# A nanobody against a Clavicipitaceae thioredoxin

This site on a Clavicipitaceae thioredoxin poses a largely polar problem. A nanobody has to meet an N-terminal segment of mostly small residues, a cluster of glutamates and the side of a helix, and any polar group it takes away from water needs a new partner. Every structure and outcome here is computed, and none is measured.

Target sequence: MAGSMTQIESVEEFDTLLRKSQNLVADFTSGWCKPCGFITPKYNALAQQYSNVKFVVVNVDKNPVLSRRYDVKELPTFLLFRRSRKVDVCYGLDEDALETKVKKLASKTN

Starting nanobody: DVQLQASGGGSVQAGGSLRLSCVASQNISDFVALGWYRQVPGSQRERVALIVSDKITYAGSVEGRFTISRDNAKNSIYLQMNNLKPEDSAVYYCRAVDNFQYWGQGTQVTVSS

Numbering runs sequentially along each chain, without an antibody scheme. Each round makes a substitution in the working design, the best binder so far.

## The end of CDR3

Round 1 tests Y102G, which is predicted to weaken affinity sharply. The binder's Tyr102 rests against target Ala2 and Gly3, and the glycine variant has no reliable pose. Removing the ring probably costs that packing and loosens the loop. Tyr102 stays.

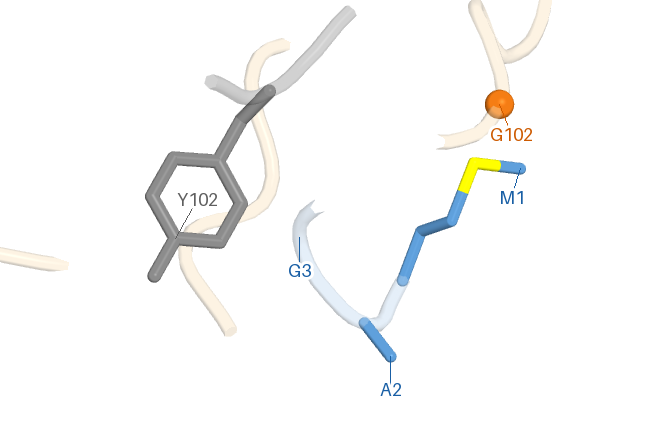
Y102G overlaid on the earlier pose near target Met1, Ala2 and Gly3, with the old side chain gray, the new one orange and target residues blue. Throughout, dashed lines are the polar contacts of just the one model drawn; the text counts only contacts that most of the models share.

## CDR2 at the edge of the site

Carrying S53H in round 2, the binder is predicted to be weaker than the working design. Its Ser53 only grazes target Thr16, and with histidine the complex cannot be placed confidently. The ring may be too bulky, though so light a contact explains little. Serine is kept.

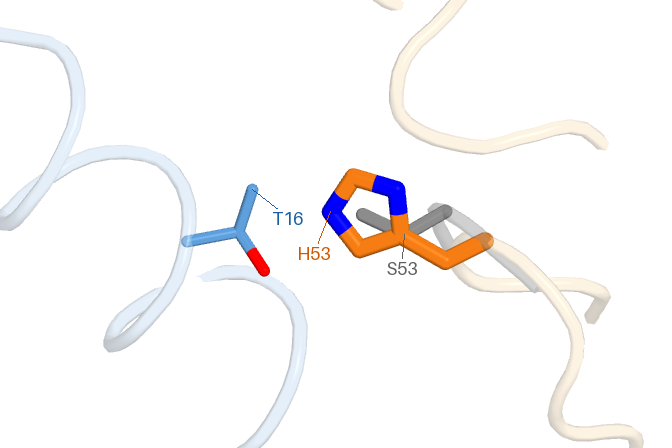
S53H beside target Thr16.

In round 3, modelled binding strength for L50R is lower than for the working design. The binder's Leu50 just brushes target Glu9 and Ser10. Arginine might seem suited to this acidic neighborhood, but it yields no dependable pose, perhaps because it is too long. Leucine remains.

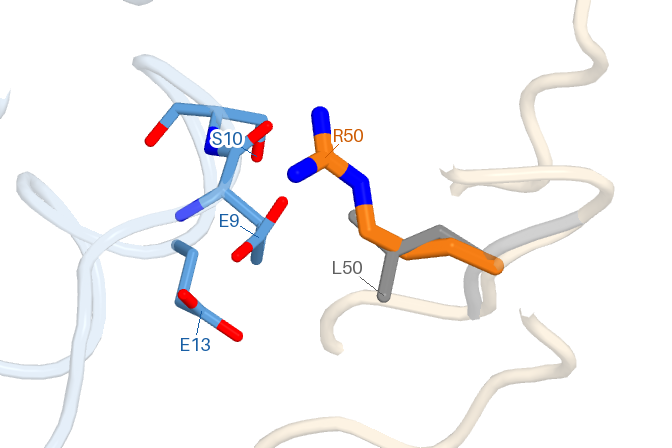
L50R overlaid on the earlier pose, with target Glu9, Ser10 and Glu13.

## CDR3 along the N-terminal segment

Round 4 brings V97S, which greatly improves predicted affinity. The binder's Val97 packs against target Thr6, whereas Ser97 hydrogen-bonds to target Glu13. A small hydroxyl plausibly suits that carboxylate better than valine's methyl groups do.

The surrounding interface shifts too. Binder Val32 reaches target Glu13, binder Tyr37 hydrogen-bonds to target Glu9, and binder Lys55 forms a salt bridge with target Glu12. The backbones of binder Asp98 and Asn99 release target Lys54. The gain may therefore reflect this wider resettling as well. V97S enters the working design.

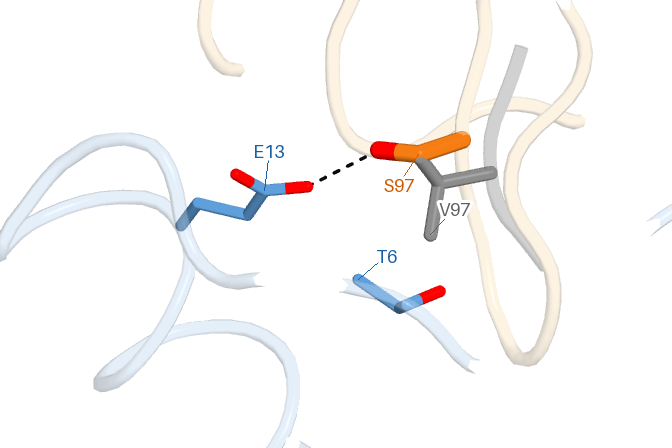
V97S with target Thr6 and Glu13.

With R95S in round 5, the binder is expected to be far weaker. Its Arg95 hydrogen-bonds to the backbone of target Gln7, packs on Glu9 and forms a salt bridge with Glu13. Serine has neither the reach nor the charge for these jobs, which likely explains why no trustworthy pose emerges. Arginine stays.

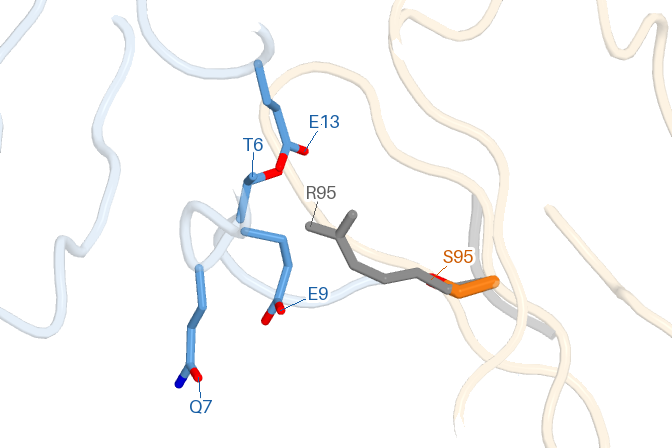
R95S overlaid on the earlier pose, with target Thr6, Gln7, Glu9 and Glu13.

Computed binding strength rises with F100L in round 6. Like the phenylalanine before it, the binder's Leu100 packs on target Gly3 and Ser4 and hydrogen-bonds through its backbone to Thr6. The unchanged contacts do not explain the gain, although leucine may fit more comfortably. F100L is carried forward.

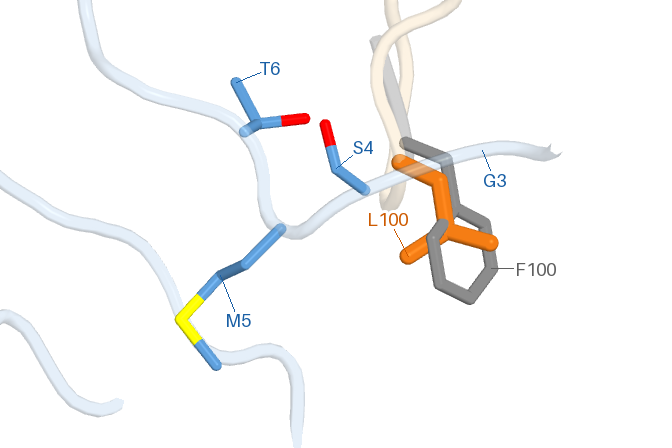
F100L against target Gly3, Ser4, Met5 and Thr6.

Q101W, in round 7, is predicted to weaken affinity severely. The side chain of binder Gln101 hydrogen-bonds to the backbone of target Met5 and Gln7 and packs on Met5 and Thr6, while its own backbone bonds to Ser4 and Thr6. Tryptophan leaves the pose uncertain, presumably because a large indole cannot stand in for a slim amide. The substitution is dropped.

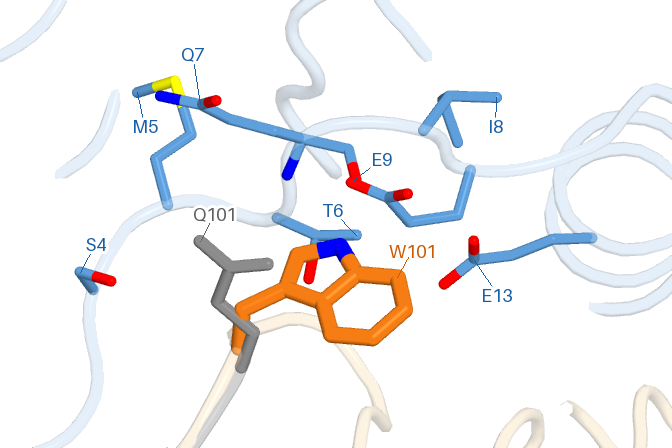
Q101W overlaid on the earlier pose, with target Ser4 through Glu9 and Glu13.

Carrying Q101N in round 8, the binder is also expected to be much weaker. Asparagine keeps the amide on a chain one methylene shorter, yet no convincing pose replaces the glutamine's contacts. Together, the two variants suggest that bonding to this stretch of target backbone takes both the right group and the right reach. Gln101 is retained.

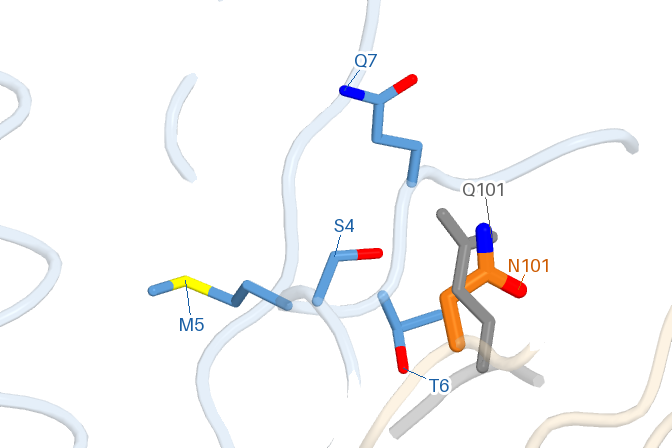
Q101N with target Ser4, Met5, Thr6 and Gln7.

## CDR2 opposite target Ser10

In round 9, predicted binding strength for L50Q is higher than for the working design. Where leucine makes only glancing contact, the binder's Gln50 hydrogen-bonds to target Ser10. A neutral amide of moderate length appears to suit this polar spot better than leucine or arginine. Elsewhere, binder Asp1 and Val2 engage target Met1, while binder Tyr37 loses its hydrogen bond to target Glu9. L50Q joins the working design.

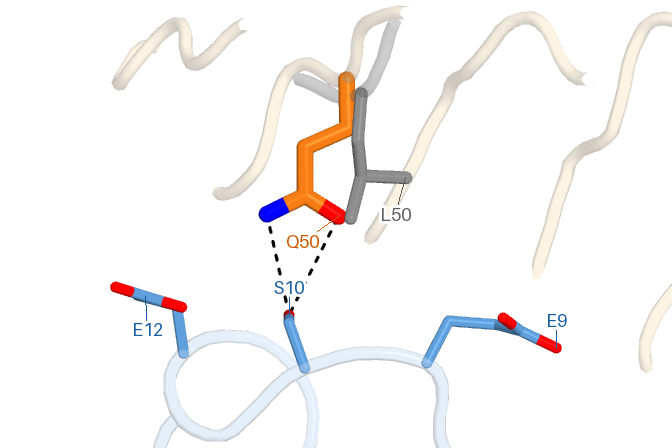
L50Q with target Glu9, Ser10 and Glu12.

## CDR3 near target Lys54

Round 10 tests N99T, which leaves predicted affinity about as it is. The binder's Asn99 packs on and hydrogen-bonds to target Lys54, and its backbone bonds to target Thr6. Threonine gives up the Lys54 bond but keeps the packing and adds a backbone-to-backbone bond with Thr6. Binder Gln101 meanwhile loses contact with target Met5. These changes seem to cancel, and asparagine stays.

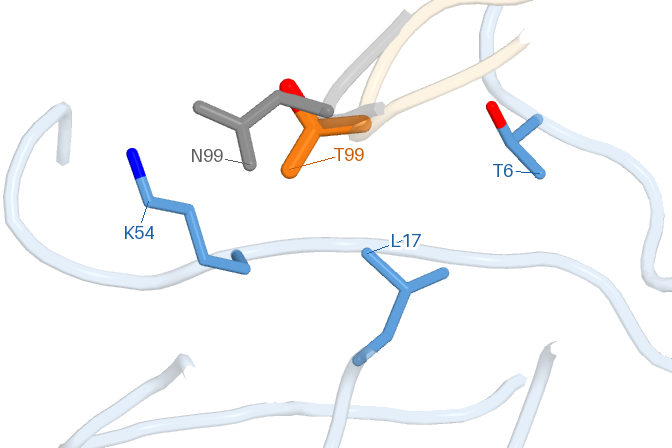
N99T with target Thr6, Leu17 and Lys54.

With N99Y in round 11, the binder is predicted to be stronger. Tyrosine makes the same exchange of hydrogen bonds as threonine, but it also packs on target Leu17, Lys20 and Ser21 alongside Lys54, and its hydroxyl bonds to the backbone of Leu17 and Ser21. Binder Gln101 again lets go of target Met5, and binder Leu100 leaves target Gly3. The comparison with threonine suggests that the benefit comes from a ring long enough to reach the helix and anchor its polar tip there. N99Y is adopted.

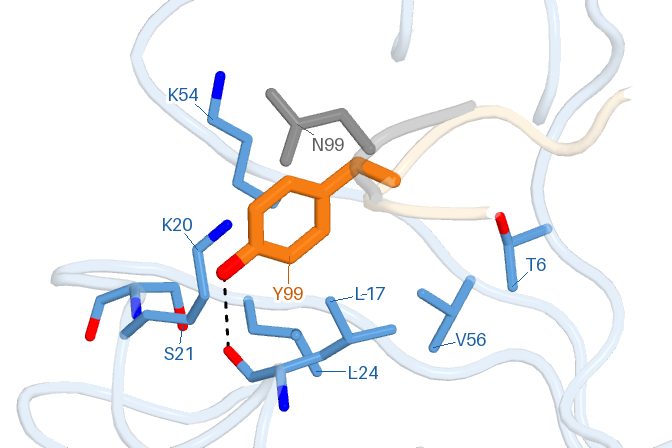
N99Y among target Thr6, Leu17, Lys20, Ser21, Leu24, Lys54 and Val56.

Modelled binding strength falls steeply with D98K in round 12. The backbone of binder Asp98 bonds to target Thr6, whereas that of Lys98 bonds to target Lys54. Binder Tyr99 follows, losing its hydrogen bonds to Thr6 and Leu17 while its backbone picks up Lys54. Binder Leu100 and Gln101 regain contacts with target Gly3 and Met5, respectively, evidently without compensating. Reversing the charge near the target's lysines may push the loop out of position. Aspartate is kept.

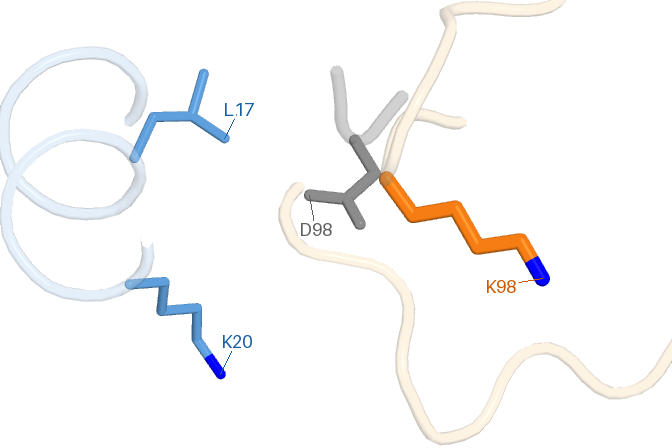
D98K with target Leu17 and Lys20.

## CDR3 from target Glu13 to the N terminus

S97D, in round 13, markedly weakens predicted affinity. The binder's Ser97 donates a hydrogen bond to target Glu13, and the aspartate variant has no credible pose. A carboxylate cannot normally donate that bond and would probably repel the glutamate. Serine remains.

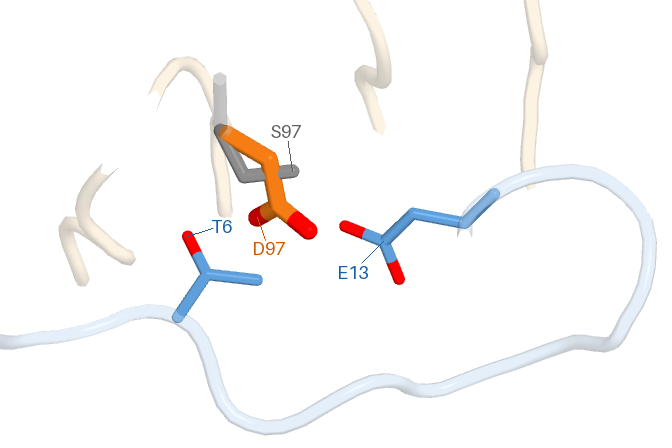
S97D overlaid on the earlier pose, with target Thr6 and Glu13.

Carrying Y102T in round 14, the binder is expected to be far weaker. The tyrosine's packing on target Ala2 and Gly3 gives way to an unresolved pose. Threonine, like glycine, lacks a broad flat face, so the ring seems to matter more than simply having a hydroxyl. Tyr102 is retained.

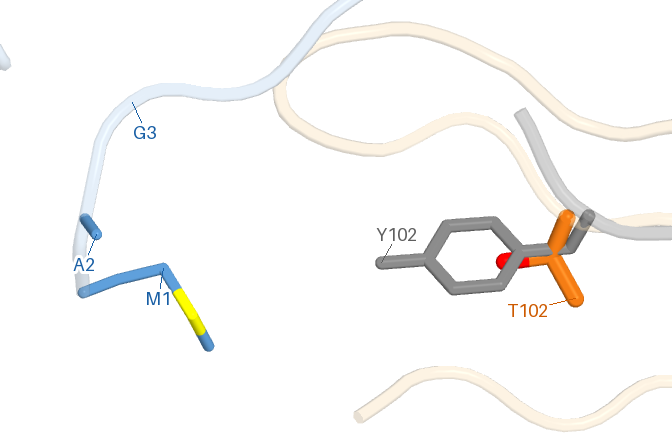
Y102T beside target Met1, Ala2 and Gly3.

In round 15, computed binding strength for L100H is far below that of the working design. The binder's Leu100 now packs on target Ser4, with its backbone bonded to Thr6. Histidine gives no secure pose, possibly because a polar ring fits poorly where nonpolar side chains are accepted. Leucine stays.

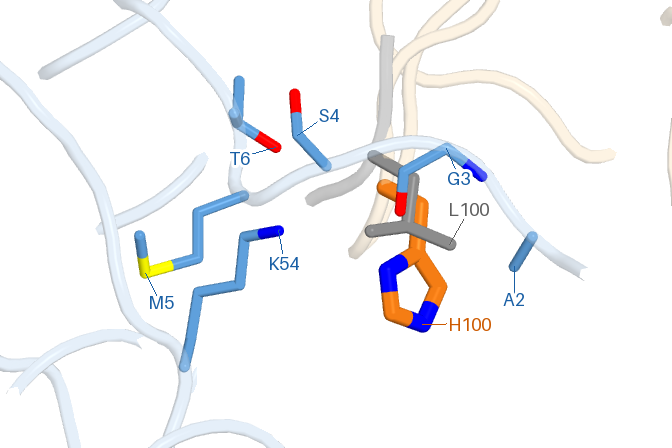
L100H with target Ala2 through Thr6 and Lys54.

Round 16 tests L100A, which is also predicted to weaken affinity greatly. Alanine could in principle keep the backbone bond to target Thr6, but the complex cannot be placed with confidence. A methyl group is probably too small to replace leucine's packing on target Ser4. The substitution is not kept.

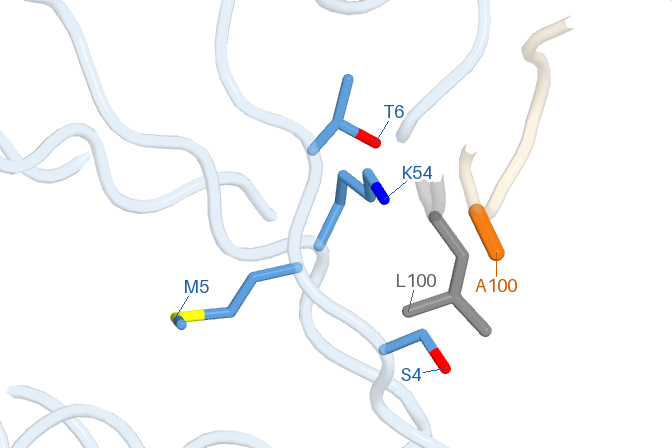
L100A with target Ser4, Met5, Thr6 and Lys54.

## The assembled interface

The best design overall is the working design from round 11, L50Q/V97S/N99Y/F100L. It has a confidently modelled interface and is predicted to bind far better than the starting nanobody.

Final nanobody: DVQLQASGGGSVQAGGSLRLSCVASQNISDFVALGWYRQVPGSQRERVAQIVSDKITYAGSVEGRFTISRDNAKNSIYLQMNNLKPEDSAVYYCRASDYLQYWGQGTQVTVSS

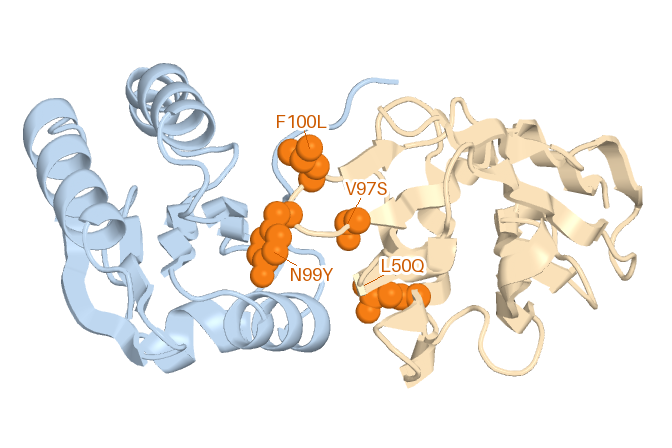
The whole final complex, with the target pale blue, the binder pale orange and the side chains that differ from the start as orange spheres.

## What this target wants

The predictions favor a binder whose CDR3 follows the target's N-terminal segment, bonding through its backbone to target Ser4 and Thr6. Along that loop they prefer aspartate at 98, a medium-sized nonpolar leucine at 100, glutamine's full reach at 101 and tyrosine's ring at 102. Another tyrosine, at 99, extends the interface to target Leu17, Lys20 and Ser21.

On the acidic side, they favor well-placed hydrogen-bond donors: binder Arg95 and Ser97 for target Glu13, and binder Gln50 for target Ser10. Binder Lys55 also pairs with target Glu12, although no substitution tests it.

The predictions argue against a negative charge at binder position 97, lysine at 98, arginine at 50 and histidine at 53 or 100. They also disfavor enlarging Gln101 to tryptophan or trimming Arg95, Leu100, Gln101 or Tyr102 to short side chains.